Designing a nanobody against protein adenylyltransferase

The target is protein adenylyltransferase, possibly a single domain of it: MKVNKEHLFKKIISLIKKHGVKKVAIFGSYARGEEKPKSDIDILVEFSERKSLLDIVGIEQELSDALGMKVDLLTEKSISPYLIGRIKKEMKVIYE

The starting binder is this nanobody, numbered sequentially rather than by an antibody scheme: EVQLVESGGGLVQAGGSLRLSCAASGFTFSDAHMGWYRQAPGKQRVVVASINNAGSTYYANSVKGRFTISRDNAKNTVYLQMNSLKPEDTAVYYCARLWFGRARISRSWGQGTQVTVSS

Predicted starting complex, target first:
């Protein structure tokens, strides 16, 4: 069922904006339209300020709880050139 | 190589206390970010508490004020003190080592220890 991904994306934006973000994008199965009911949602985020690992653990769990699904939060910091190139080819920027 | 061995689980009555321990080896413990997760039957494994190398902590809202995470770098051990236990705290508790790998949080897990809280 192609249920209202725009609603999902808007909810993600509303939940994550309070942590200070420059860019939020969706990639993986949700970007390719290949998601299944149990699929993780892959989110690439660029934060306005540096976040600690503790902060990221908390944010990832907050999103997962609110959305009722597993969130895989990827930050642009320290991402390999190989991986970022592939993500950028498929990603859908939902907030900038 | 990375080994995380949890202990201290068991059966306890509601309102009681347990202290979990996690003995760690195979990495530089004093530099590591550590956490406790739990998984109730039929549910996803979720974070309970975490502690960074400097001693700063995070707690899930459901356990704030009742659980305390701590570490002893001399013993390569992380602890979870669980007070005022409730039946909803029943789960397998996992020790985890956390780090940023390839721009995301990576986790190494222990085998888990069962905590059962009876009413």
């Amino acid at each position: 069922m192609k249920v209202n991904k725009e609603h999902l994306f808007k909810k993600i934006i509303s939940l994550i904006k309070k942590h200070g973000v420059k860019k939020v994008a969706i990639f993986g199965s949700y970007a390719r339209g290949e998601e299944k009911p149990k699929s993780d949602i892959d989110i690439l985020v660029e934060f306005s300020e540096r976040k600690s690992l503790l902060d990221i653990v908390g944010i990832e769990q907050e999103l997962s709880d609110a959305l009722g699904m597993k969130v895989d939060l990827l930050t642009e910091k320290s991402i390999s050139p190989y991986l970022i190139g592939r993500i950028k080819k498929e990603m859908k920027v939902i907030y900038e | 190589e990375v080994q995380l061995v949890e202990s201290g689980g068991g059966l306890v009555q509601a309102g009681g206390s347990l202290r979990l321990s996690c003995a760690a080896s195979g990495f530089t413990f004093s530099d590591a970010h550590m956490g406790w997760y739990r998984q109730a039957p039929g549910k996803q494994r979720v974070v309970v508490a975490s502690i960074n190398n400097a001693g700063s902590t995070y707690y899930a809202n459901s356990v704030k004020g009742r659980f305390t995470i701590s570490r002893d770098n001399a013993k390569n051990t992380v602890y979870l003190q669980m007070n005022s236990l409730k039946p909803e705290d029943t789960a397998v508790y996992y020790c985890a080592r956390l780090w940023f790998g390839r721009a995301r949080i990576s986790r190494s897990w222990g085998q888990g220890t069962q905590v059962t809280v009876s009413s």

Every structure and outcome described here is a computed prediction, not a measurement.

After Tyr58Lys in CDR2, is the binder predicted to attach to the target better than before? Yes, far better. Tyrosine rests against target Gly58, whereas lysine lies along target Leu54 and Asp55 and forms a salt bridge with the aspartate. Its hydrocarbon stem and charged tip probably suit this pairing of a greasy residue with an acidic one. Binder Ser50 also gains contact with Leu54, though binder Ala103 loses a backbone-to-backbone hydrogen bond with target Thr75. The variant becomes the parent sequence, on which further swaps are made.

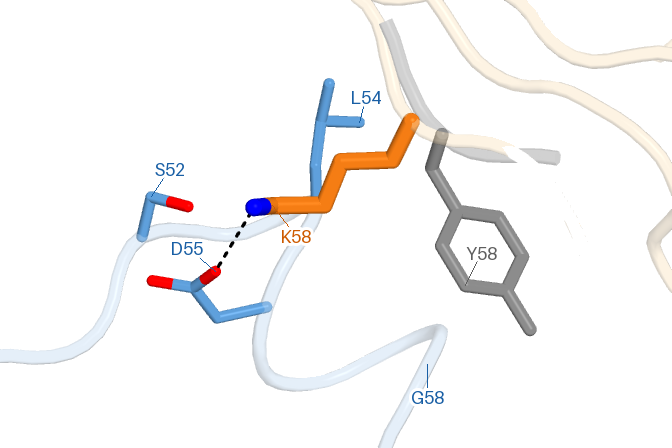
Tyr58Lys, with the old side chain in gray, the new one in orange, and target Ser52, Leu54, Asp55 and Gly58 in blue. Here and below, any dashes link polar atoms that lie close in one sampled model; the description keeps to bonds found in a majority of the models.

Relative to the parent sequence, would Trp99Gly in CDR3 be expected to raise or lower binding? Lower it sharply, most likely. Tryptophan only grazes target Leu53, yet the variant cannot be placed reliably on the target. So small a contact hardly explains the loss; glycine may make the loop too flexible.

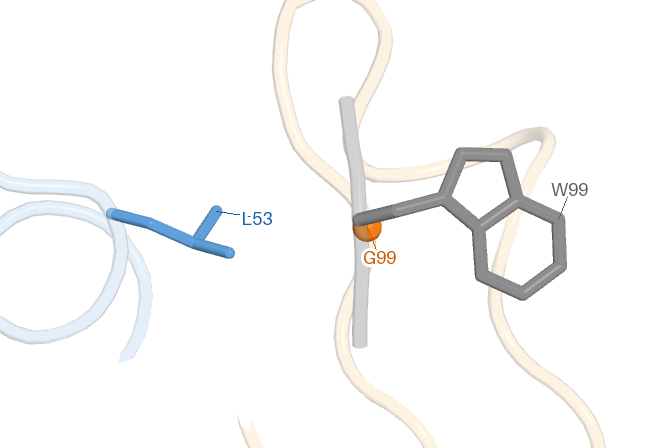
Trp99Gly near target Leu53, with the variant laid onto the parent's pose.

With Phe100Tyr in CDR3, is predicted binding tightened or loosened? Seemingly neither, and the swap is not kept. Phenylalanine sits against target Leu53 and Ile56. Tyrosine keeps Leu53 but trades Ile56 for Ser78, while binder Leu98 gains contact with Leu53, so the changes may cancel.

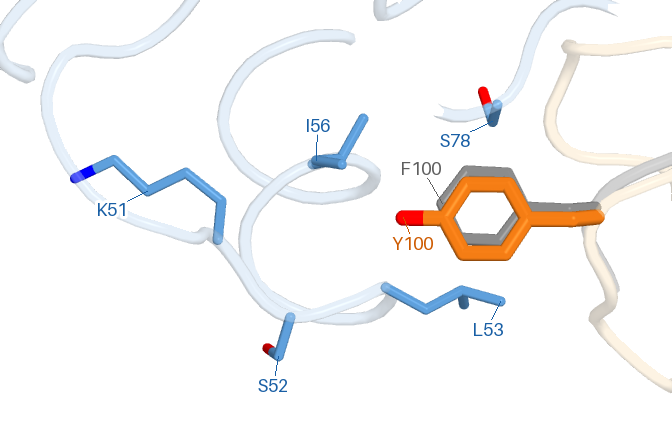
Phe100Tyr with target Leu53, Ile56 and Ser78.

Does the variant with Ile51Met in CDR2 and Trp99Val in CDR3 lose predicted affinity? Yes, a great deal. The original residues only brush target Leu54 and Leu53, respectively, and the variant has no dependable bound arrangement. Altered loop shape could be responsible, but neither swap can be singled out.

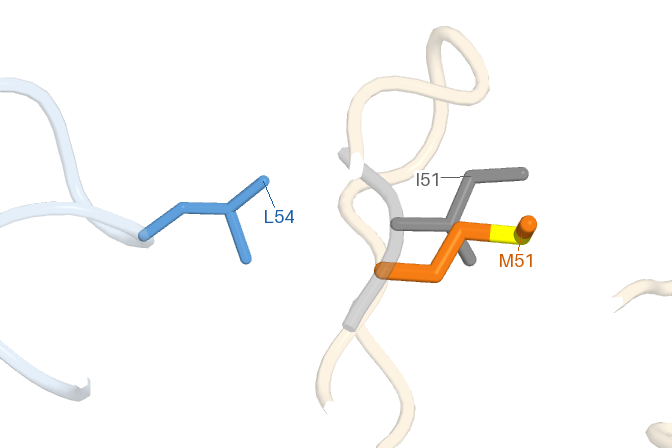
Ile51Met near target Leu54.

After Phe100Met in CDR3, is the binder expected to attach better? No, about as before, so the parent sequence stays. Methionine covers the same target residues, Leu53 and Ile56, suggesting that a flexible hydrophobic chain can stand in for the ring. Binder Ala103 regains its backbone bond with target Thr75 and binder Ile105 meets target Glu60, without evident benefit.

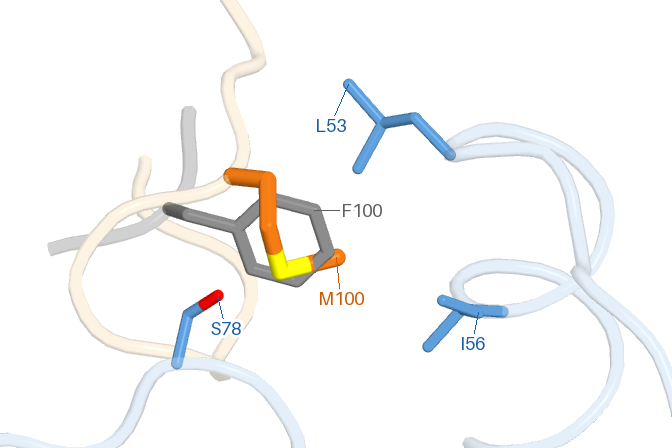
Phe100Met with target Leu53, Ile56 and Ser78.

Would His33Met in CDR1 together with Phe100Val in CDR3 be expected to raise or lower binding? Lower it greatly, most likely. In the parent sequence both positions touch target Leu53, and Phe100 also reaches target Ile56. The variant yields no trustworthy complex to inspect. Valine may be too short for this patch, or methionine may fit poorly at position 33.

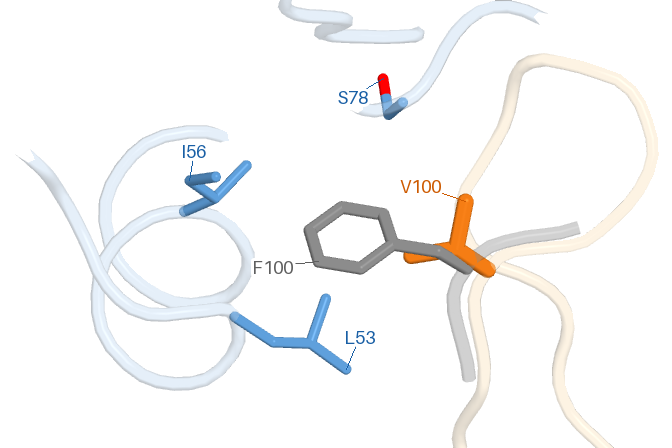
Phe100Val with target Leu53, Ile56 and Ser78.

With His33Asp in CDR1 and Ala103Gly in CDR3, is modelled binding tightened or loosened? Tightened, by the look of it, and both swaps enter the parent sequence. Aspartate touches target Leu54 as well as the Leu53 that histidine reaches. Alanine's backbone hydrogen bond to target Ser78 gives way to a backbone-to-backbone bond between glycine and target Thr75, and binder Ile105 gains contact with target Glu60. Lacking a side chain may help glycine settle against the target strand, although the trial does not separate the two swaps.

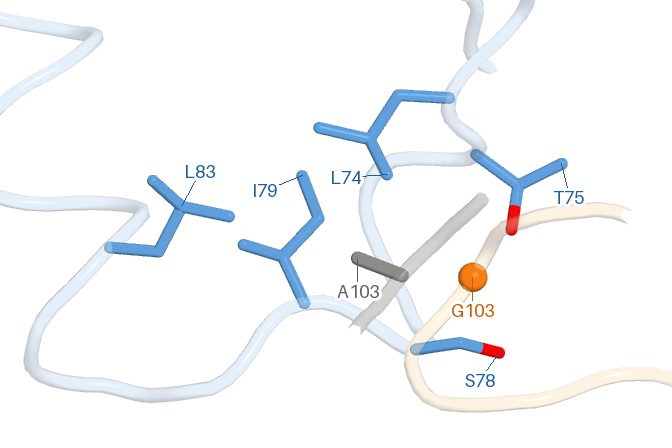
Ala103Gly with target Leu74, Thr75, Ser78 and Ile79.

Does the variant with Ser56Tyr and Lys58Ser, both in CDR2, lose computed affinity? Yes, affinity is lost. Position 56 only skims target Leu54 with either side chain. Serine at 58 makes no lasting contact, giving up lysine's hold on target Leu54 and its salt bridge with Asp55. That seems the likelier cause, given the earlier gain from lysine alone.

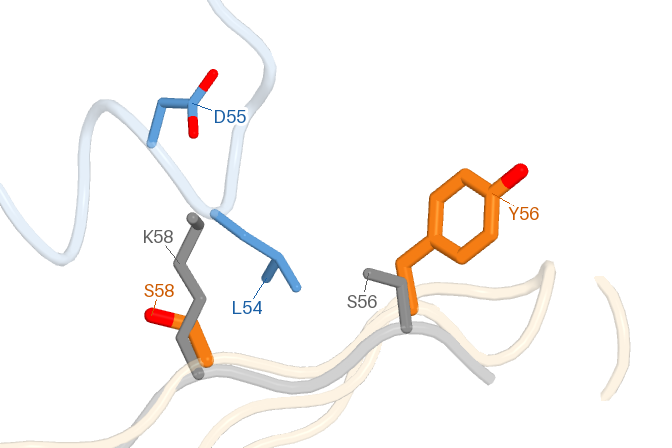
Lys58Ser and Ser56Tyr with target Leu54 and Asp55.

After Arg102Pro and Arg104His in CDR3, is the binder predicted to attach better? No, less well. Position 102 stays at the fringe of the interface, but histidine at 104 loses arginine's salt bridge with target Asp72 and only brushes target Leu74 and Ser78. Binder Gly103 also loses its backbone pairing with target Thr75, and binder Ile105 its contact with target Glu60. Both the lost charge and proline's constraint on the backbone could contribute.

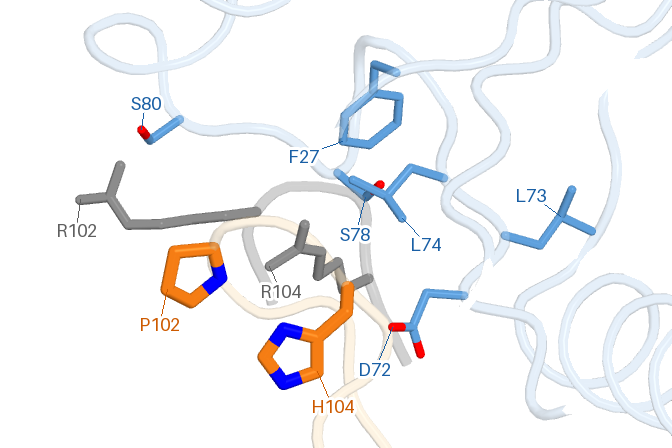
Arg104His and Arg102Pro with target Asp72, Leu74, Ser78 and Ser80.

Relative to the parent sequence, would Asp33Arg in CDR1 with Leu98Phe in CDR3 be expected to raise or lower binding? Lower it, most likely by a wide margin. Arginine keeps aspartate's contacts with target Leu53 and Leu54. Phenylalanine presses on target Leu53, Leu54 and Val57, which leucine scarcely reaches, and binder Arg104 adds a salt bridge with target Asp42. These richer contacts do not explain the decline.

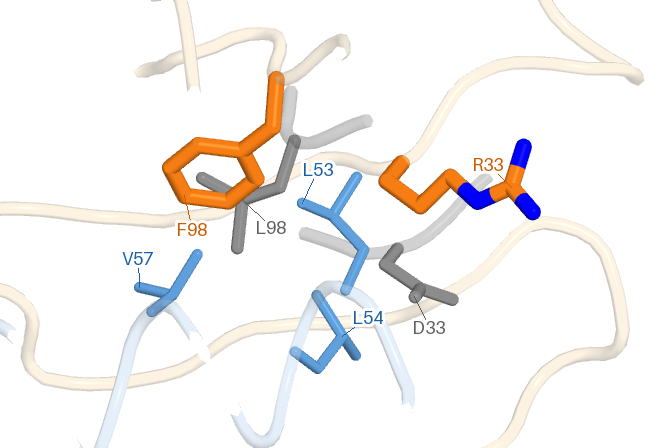
Leu98Phe and Asp33Arg with target Leu53, Leu54 and Val57.

With Ile51Phe in CDR2 and Arg102Gln in CDR3, is predicted binding tightened or loosened? Loosened, it appears. Both positions keep their faint contacts, 51 with target Leu54 and 102 with target Leu74, Ser78 and Ile79. Binder Ser50, however, comes away from Leu54. The larger ring next door may shift CDR2, though removing arginine's charge could matter too.

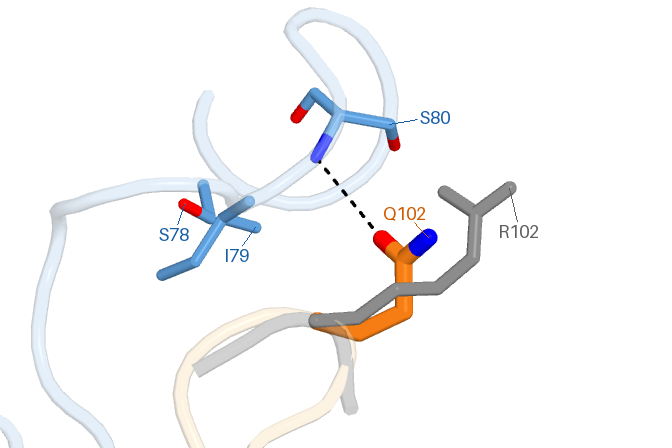
Arg102Gln with target Ser78, Ile79 and Ser80.

Does the Arg107Asn variant, altered in CDR3, lose predicted affinity? Yes, heavily. Arginine forms a salt bridge with target Glu60, while the shorter, neutral asparagine finds no stable partner. Binder Ile105 also loses contact with target Leu53, suggesting that the charge pair helps hold the loop against the helix.

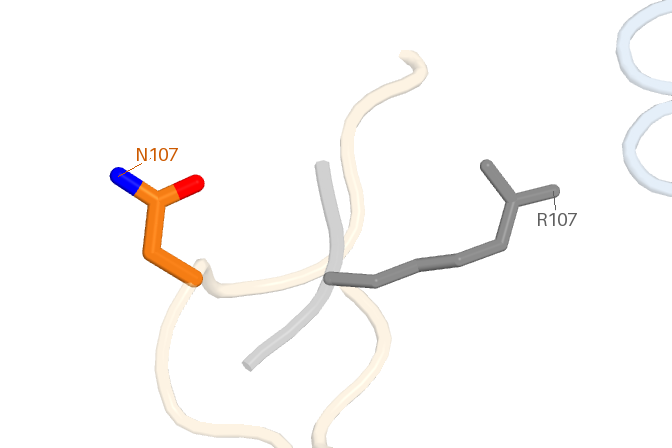
Arg107Asn, with the earlier binder laid onto the new pose and no target residue near enough to draw.

After Ser50Phe in CDR2, is the binder expected to attach better than before? No, far less well. The ring reaches target Leu53 in addition to the Leu54 that serine touches. But binder Asn52 loses Leu54, and binder Lys58 loses both its packing and its salt bridge with target Asp55. Bulk here seems to push useful neighbors out of place.

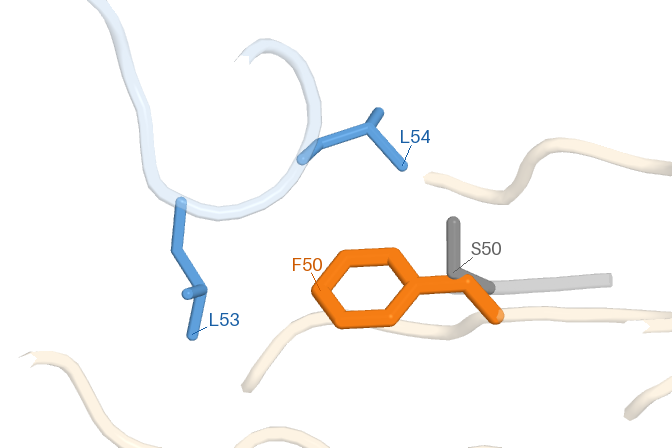
Ser50Phe with target Leu53 and Leu54.

Would Trp99Gln with Phe100Met, both in CDR3, be expected to raise or lower binding? Raise it, most likely, and both join the parent sequence. The contacts offer no explanation: position 99 still grazes target Leu53, and position 100 still rests on target Leu53 and Ile56. Methionine alone makes little difference in an earlier parent, which hints at a role for glutamine or for the combination. A long polar side chain at 99 may support the loop in a way glycine cannot.

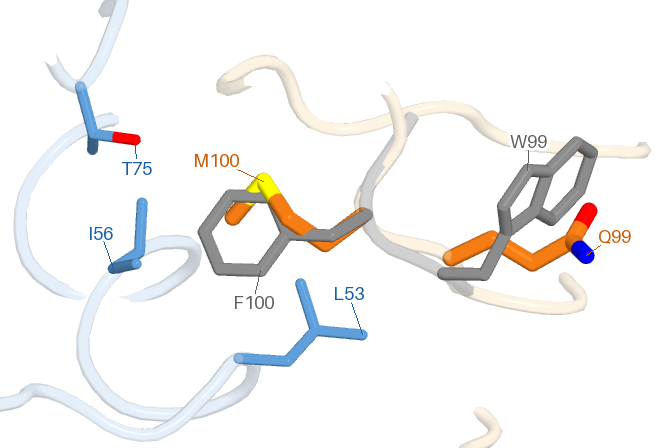
Phe100Met and Trp99Gln with target Leu53, Ile56 and Thr75.

With Asn53Ser in CDR2, is computed binding tightened or loosened? Seemingly neither, and asparagine stays. Neither small polar residue makes persistent contact with the target, which is probably why the swap matters so little.

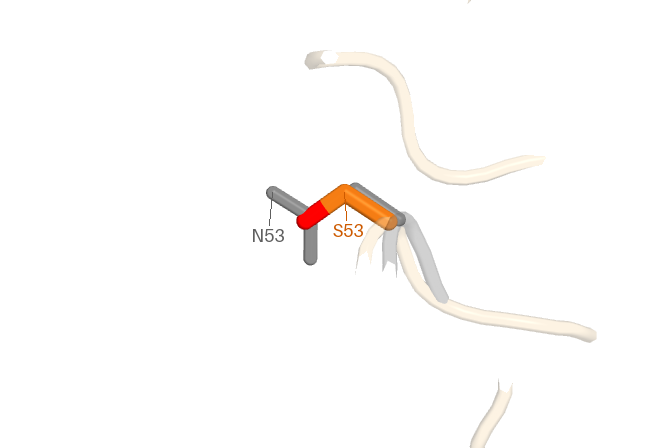
Asn53Ser, with no target residue near enough to draw.

Does the variant with Asn52Phe and Ser56Leu in CDR2 lose modelled affinity? Yes, the loss is large. Phenylalanine spreads over target Leu53, Leu54 and Val57, where asparagine meets only Leu54, and position 56 remains marginal. Elsewhere, binder Val47 loses a backbone hydrogen bond to target Gln61, and binder Arg104 no longer packs against target Asp72. Added bulk in CDR2 may disturb how the rest of the binder sits.

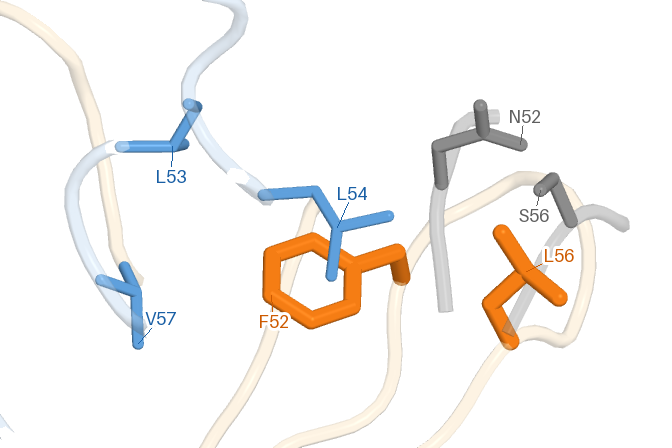
Asn52Phe and Ser56Leu with target Leu53, Leu54 and Val57.

After Ser50Val in CDR2 and Gly103Arg in CDR3, is the binder predicted to attach better? No, much less well. In the parent sequence, serine lies against target Leu54 and glycine bonds through its backbone to target Thr75. The variant's placement is too uncertain to give contacts. Either larger side chain might crowd a close approach to the target.

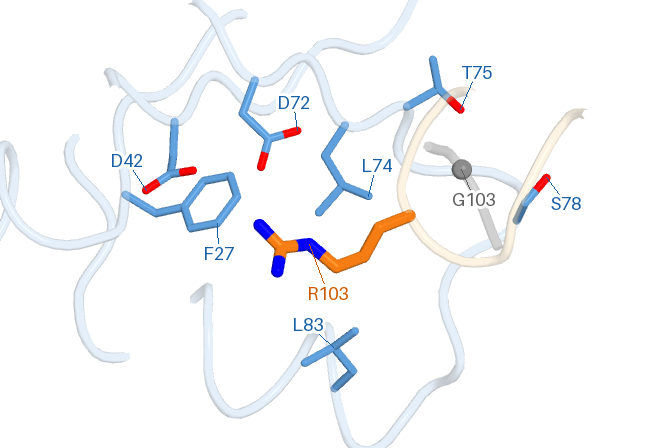
Gly103Arg laid onto the parent's pose, with target Asp42, Asp72, Leu74 and Thr75.

The best design overall carries His33Asp, Tyr58Lys, Trp99Gln, Phe100Met and Ala103Gly. Its interface is confidently modelled, and it is predicted to bind far better than the start: EVQLVESGGGLVQAGGSLRLSCAASGFTFSDADMGWYRQAPGKQRVVVASINNAGSTKYANSVKGRFTISRDNAKNTVYLQMNSLKPEDTAVYYCARLQMGRGRISRSWGQGTQVTVSS

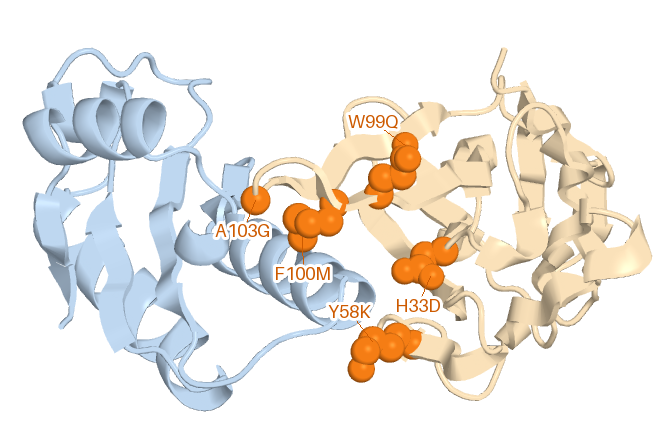
The whole final complex, with the target in pale blue, the binder in pale orange and side chains that differ from the start as orange spheres.

What, then, does this target want from a binder? The predictions favor long, positively charged side chains facing its acids: binder Lys58 for target Asp55, Arg107 for Glu60 and, on less direct evidence, Arg104 for Asp72. They also favor hydrophobic cover for the target's helical patch of Leu53, Ile56 and Val57, supplied by binder Leu98, Ile105 and a methionine or aromatic residue at 100. In the framework, Val46 and Val47 meet target Gln61 and Gln44 meets target Lys70, though no trial varies them.

Around target Leu54, the favored binder residues are small and polar: Asp33, Ser50 and Asn52. Binder Gly103 pairs with the backbone of target Thr75, and position 99 accepts glutamine or tryptophan. The predictions argue against glycine at 99, against giving up the salt bridges, and against crowding the target's Leu53 and Leu54 with new rings. Phenylalanine at binder position 50, or at 52 or 98 alongside another swap, adds local contacts yet leaves predicted binding much weaker.